Biochemist: What is the target, and where does the binder sit?

Structural biologist: It is the death domain of human receptor-interacting serine/threonine-protein kinase 1. An 81-residue minibinder lies against a largely helical surface that mixes hydrophobic and polar side chains. Every structure and binding outcome here is predicted, not measured.

Biochemist: The target sequence is: TDKHLDPIRENLGKHWKNCARKLGFTQSQIDEIDHDYERDGLKEKVYQMLQKWVMREGIKGATVGKLAQALHQCSRIDLLSSLIYVS

The starting binder is: SEEMRYRRRAEPYVRIFERRFRARLPRGATEEEVWEAFAASFSEVAAMIPDEGVRRHFATQALMTLMEELRRAAERARRAQ

Predicted structure:
């Protein structure tokens, strides 16, 4: 049930924040996303994090090379993808 | 909001990207093959989008699709061990 999933949800929540730190977001920026999209769920938080990263870097700055580096630094891609497709 | 309108306007481009991306993926694609298919498909479709706001939302959706396909390829590699 939902109580038995709480450690999994907490662990996955930590992974998106770790990814955000590796993409260069400050703790303050991470907290803002966390609060602003709390009712929208984890998938939307990840979307908003990536969108803000794309806006900051621009299309030129968010090239394939930078995408590869960012994804390499986010060691738990499989957990993030699972959260996007849960529900 | 204006961001939601950009996001919605990006959807047709996301569909074009997904079609091209999946067409480039061999059955049982490795992580390297996923990456190569993504880079080619992303570049082609991004060039079709003149509006920067729409292009940014396209990029975000394409990144989410890439993350899922990289996850699947990593899982296949683990199972093959």
């Amino acid at each position: 049930t939902d109580k038995h999933l709480d450690p999994i949800r907490e662990n996955l929540g930590k992974h998106w924040k770790n990814c955000a730190r590796k993409l260069g977001f400050t703790q303050s920026q991470i907290d803002e996303i966390d609060h602003d999209y709390e009712r929208d769920g984890l998938k939307e938080k990840v979307y908003q994090m990536l969108q803000k990263w794309v806006m900051r870097e621009g299309i030129k700055g968010a090239t394939v090379g930078k995408l590869a580096q960012a994804l390499h630094q986010c060691s738990r891609i499989d957990l993030l993808s699972s959260l996007i497709y849960v529900s | 909001s204006e961001e939601m309108r950009y996001r919605r306007r990006a959807e047709p481009y996301v569909r074009i990207f997904e079609r091209r991306f999946r067409a480039r993926l061999p059955r049982g694609a490795t992580e390297e093959e996923v990456w190569e298919a993504f880079a080619a498909s992303f570049s082609e479709v991004a060039a079709m989008i003149p509006d920067e706001g729409v292009r940014r939302h396209f990029a975000t959706q394409a990144l989410m699709t890439l993350m899922e396909e990289l996850r699947r390829a990593a899982e296949r590699a683990r199972r093959a061990q």

The first round puts phenylalanine in place of Arg55, tryptophan in place of Gln61 and serine in place of Arg71, all on binder helix 3. Is binding increased, decreased or unchanged?

Structural biologist: Predicted to be unchanged, so the starting design remains the current lead. Phe55 keeps the contact with target Ile59 and adds Ala62, while Trp61 still meets target Tyr47. Ser71 retains target Ser81 but leaves Asp78. Individual effects may cancel.

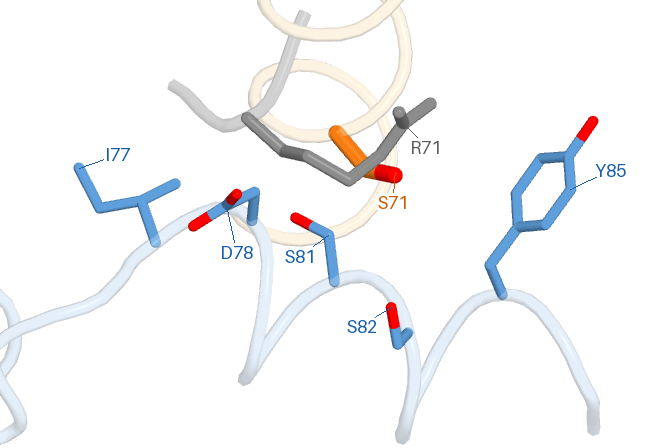
Serine (new, orange) in place of Arg71 (old, gray), with target residues including Asp78 and Ser81 in blue. These views use one predicted model apiece and draw its polar contacts as dashes; only those that persist from model to model count as bonds in the text.

Biochemist: Should lysine in place of Arg78, on helix 3, count as a gain-of-binding variant?

Structural biologist: No, it is predicted to be neutral, and Arg78 stays. Arginine forms a salt bridge with target Asp78, which lysine only grazes, suggesting that the bridge is dispensable.

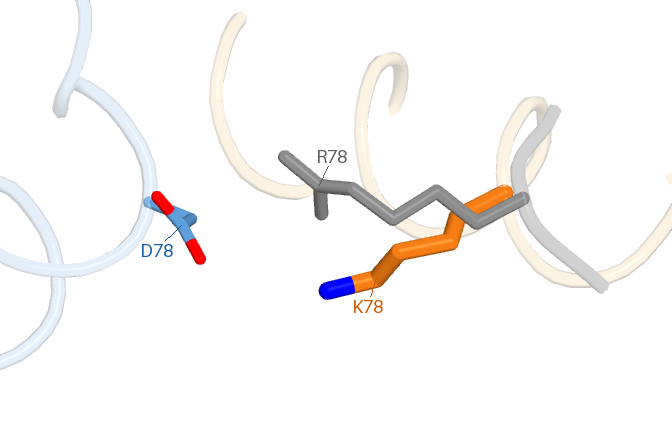
Lysine in place of Arg78, with target Asp78.

Biochemist: Would methionine in place of His57, on helix 3, compromise the binder's hold?

Structural biologist: Yes, a weaker hold is predicted. His57 hydrogen-bonds to target Tyr47 and Gln51, which methionine is poorly equipped to do. That may explain the loss, but the variant has no reliable modelled pose.

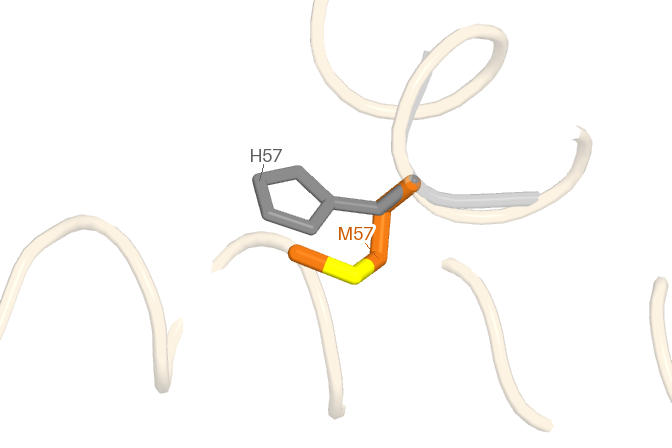
Methionine in place of His57, with the old binder overlaid on the new pose and no target residue close enough to draw.

Biochemist: Does lysine in place of His57 bring stronger binding than the current lead's?

Structural biologist: No, predicted binding roughly matches, so His57 stays. Lysine can donate hydrogen bonds and might substitute for histidine, though its placement is too uncertain to tell.

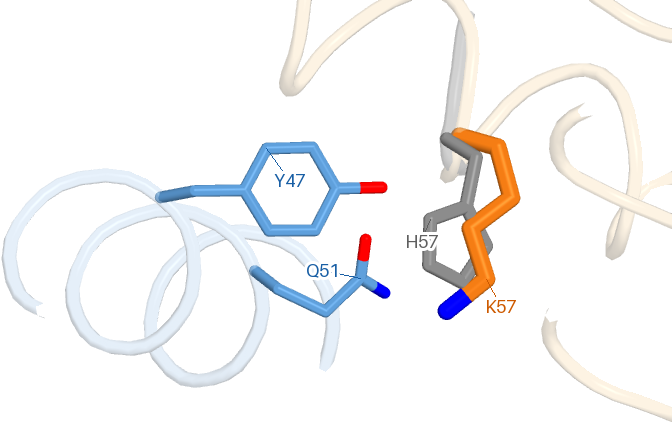
Lysine in place of His57, with target Tyr47 and Gln51.

Biochemist: If helix 3 carried tryptophan in place of Leu63, would binding get stronger?

Structural biologist: No, it is expected to weaken instead. Leu63 nestles against target Trp53 and Leu67. The larger ring may overcrowd that hydrophobic patch, although no dependable pose confirms this.

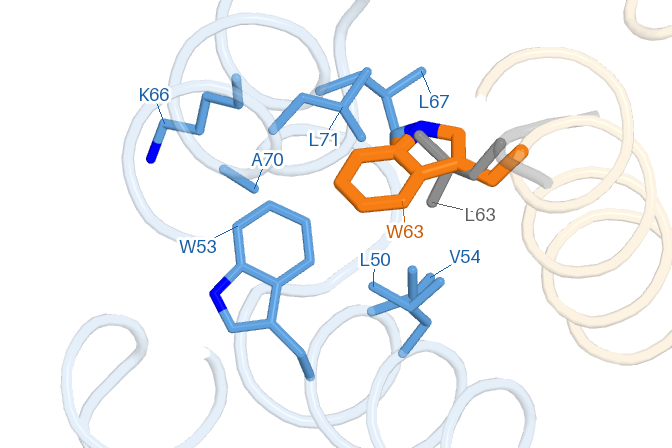
Tryptophan in place of Leu63, with target Leu50, Trp53 and Leu67.

Biochemist: How would you classify methionine in place of Arg7 on helix 1, together with glutamate in place of His57 and threonine in place of Met67 on helix 3?

Structural biologist: Predicted binding is decreased. Arg7 forms a salt bridge with target Glu44, His57 supplies its hydrogen bonds, and Met67 rests on target Leu71 and Leu80. All could suffer, but the new pose is uncertain and no single replacement can be blamed.

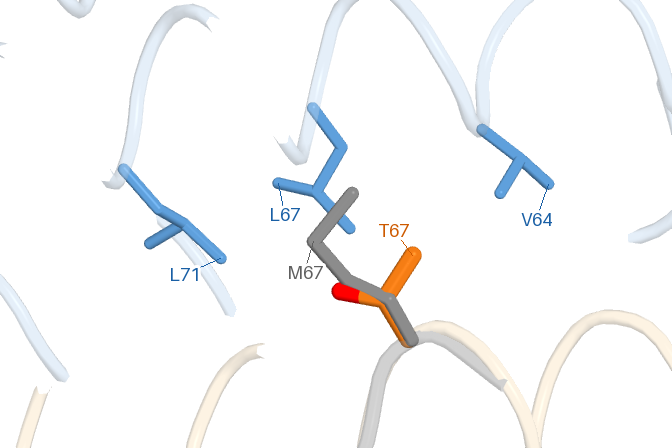
Threonine in place of Met67, with the old binder overlaid on the new pose and target Val64, Leu67 and Leu71.

Biochemist: Is isoleucine in place of Met67 a gain-of-binding variant?

Structural biologist: Yes, it gains predicted binding and becomes the current lead. Ile67 keeps target Leu71 but gives up Leu80 and Ser81, so the contacts don't explain the gain. Perhaps a less flexible hydrophobic side chain costs less to immobilize.

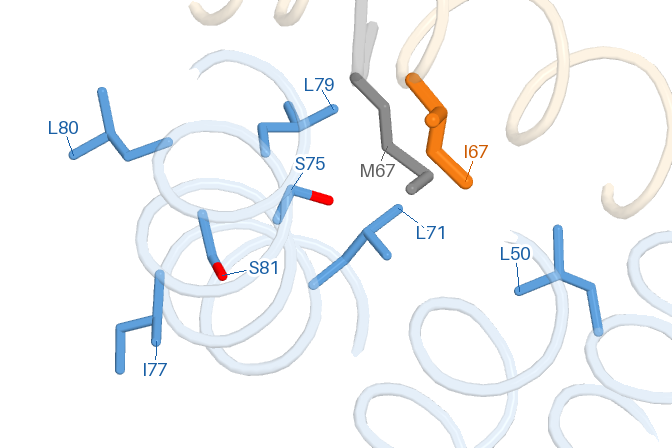
Isoleucine in place of Met67, with target Leu71, Leu80 and Ser81.

Biochemist: Would asparagine in place of His57 loosen the hold?

Structural biologist: Yes, the predicted hold is far weaker. In the current lead, His57 hydrogen-bonds to target Tyr47 and leans on Gln51. Asparagine is polar but shorter than histidine or lysine, so reach may matter too. Without a trustworthy pose, that remains tentative.

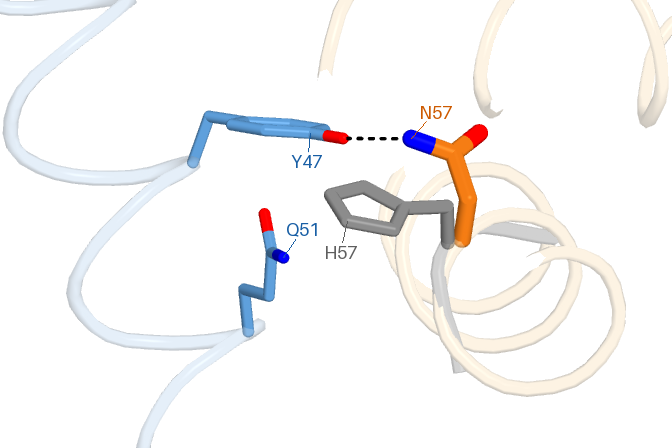
Asparagine in place of His57, with target Tyr47 and Gln51.

Biochemist: Does glycine in place of Arg71 give stronger binding than the current lead's?

Structural biologist: Yes, stronger binding is predicted, and it is carried forward. Arg71 has no stable target contact by now, and glycine only brushes target Asp78 and Ser81. Shedding idle bulk may help. The earlier serine brings no gain, but comes with other replacements in a design where Arg71 still makes contacts.

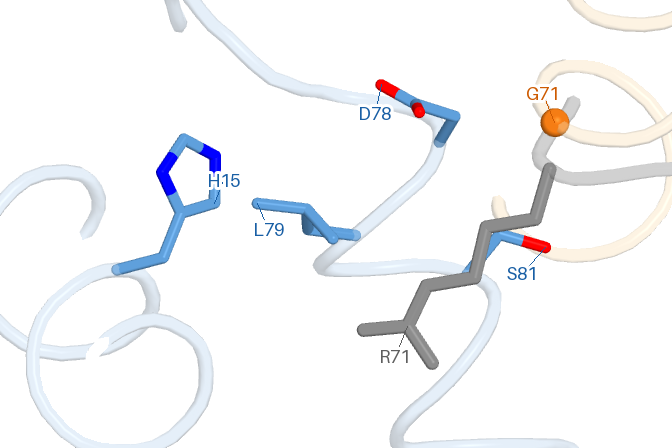
Glycine in place of Arg71, with target Asp78, Leu79 and Ser81.

Biochemist: If the binder carried alanine in place of Ile67, would it bind more strongly?

Structural biologist: No, modelled binding weakens. Ile67 now sits against target Leu80, Ser81 and Ile84, whereas alanine meets Leu79 in a shifted pose. Binder Met64 also loses target Lys43 and Ile84. Alanine seems too small to keep the helix seated.

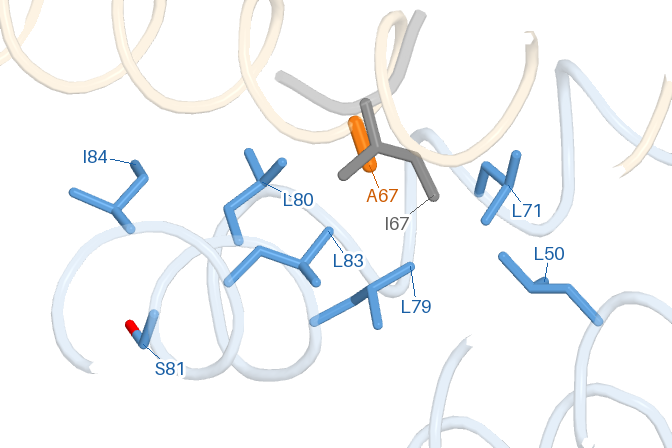
Alanine in place of Ile67, with target Leu79, Leu80, Ser81 and Ile84.

Biochemist: With valine in place of Thr65, on helix 3, is binding increased, decreased or unchanged?

Structural biologist: Slightly increased in the prediction, and Val65 is kept. Neither residue touches the target consistently, so the contacts offer no explanation.

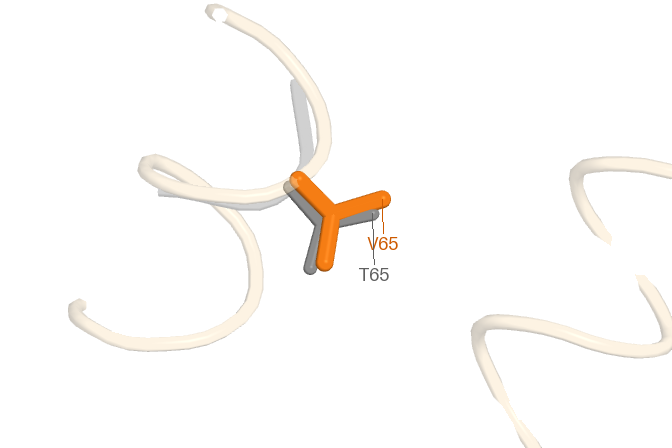
Valine in place of Thr65, with no target residue close enough to draw.

Biochemist: Should isoleucine in place of Trp35, on helix 2, be considered a gain of binding?

Structural biologist: Yes, a gain is predicted, and it joins the current lead. Tryptophan covers target Val64, Leu67, Ala68 and Leu71, while isoleucine meets His72 instead. Binder Glu31 gains a hydrogen bond to target His72, and binder Phe38 reaches target Ala68. The smaller side chain may let its neighbours approach.

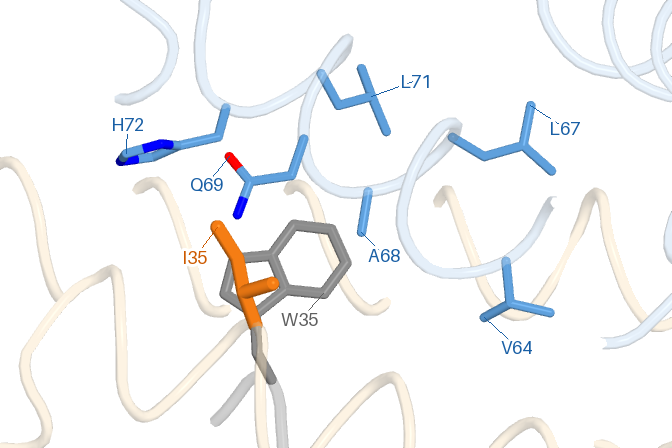
Isoleucine in place of Trp35, with target Val64, Ala68, Leu71 and His72.

Biochemist: Would aspartate in place of Ala39 on helix 2, plus alanine in place of Arg56 and leucine in place of Ala59 on helix 3, compromise the hold?

Structural biologist: Unlikely; the hold is predicted to tighten, and all three are kept. Asp39 skims target Val64, where alanine has no lasting contact. Ala56 largely gives up arginine's packing against target Val54 and Met55. Leu59 meets target Val54 and Ile59, as alanine does, perhaps filling that hydrophobic space better. Their contributions cannot be separated.

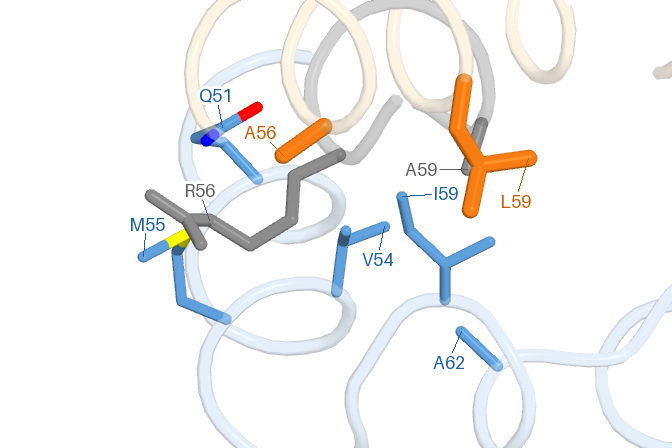
Alanine in place of Arg56 and leucine in place of Ala59, with target Val54, Met55 and Ile59.

Biochemist: Does lysine in place of Glu75, on helix 3, strengthen binding over the current lead?

Structural biologist: No, computed binding is about equal, so Glu75 stays. Glutamate lies near the similarly charged target Asp78, while lysine scarcely reaches it. Relieving that repulsion apparently matters little.

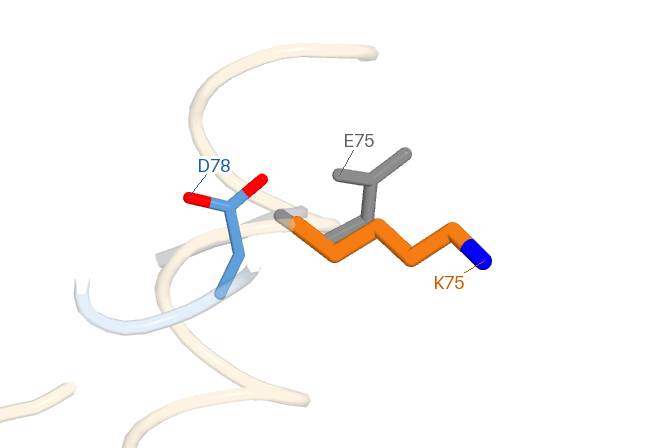
Lysine in place of Glu75, with target Asp78.

Biochemist: Which design is best overall?

Structural biologist: The one carrying Ile35, Asp39, Ala56, Leu59, Val65, Ile67 and Gly71. Its predicted binding is far better than the starting design's, and its interface is modelled with confidence.

Its sequence is: SEEMRYRRRAEPYVRIFERRFRARLPRGATEEEVIEAFDASFSEVAAMIPDEGVRAHFLTQALMVLIEELGRAAERARRAQ

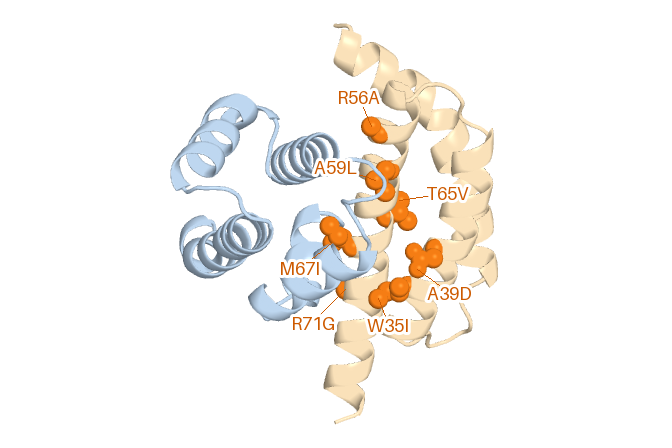
The whole final complex, with the target pale blue, the binder pale orange and side chains that differ from the start as orange spheres.

Biochemist: What does this target want from a binder?

Structural biologist: The predictions favor a hydrophobic face on helix 3: Leu59 against target Val54 and Ile59, Leu63 against target Trp53 and Leu67, Met64 against target Tyr47, Leu50 and Ile84, and Ile67 against target Leu67 and Leu80. On helix 2, Ile35 and Phe38 cover target Val64.

They also favor a hydrogen-bond donor with enough reach at binder position 57, such as histidine facing target Tyr47 and Gln51, and glycine over arginine at binder position 71. Binder Arg7 pairs with target Glu44 and binder Glu31 with target His72, though neither is tested alone.

They argue against tryptophan at binder positions 35 and 63, alanine at 67, and methionine or asparagine at 57. Placing lysine near target Asp78 offers no predicted benefit.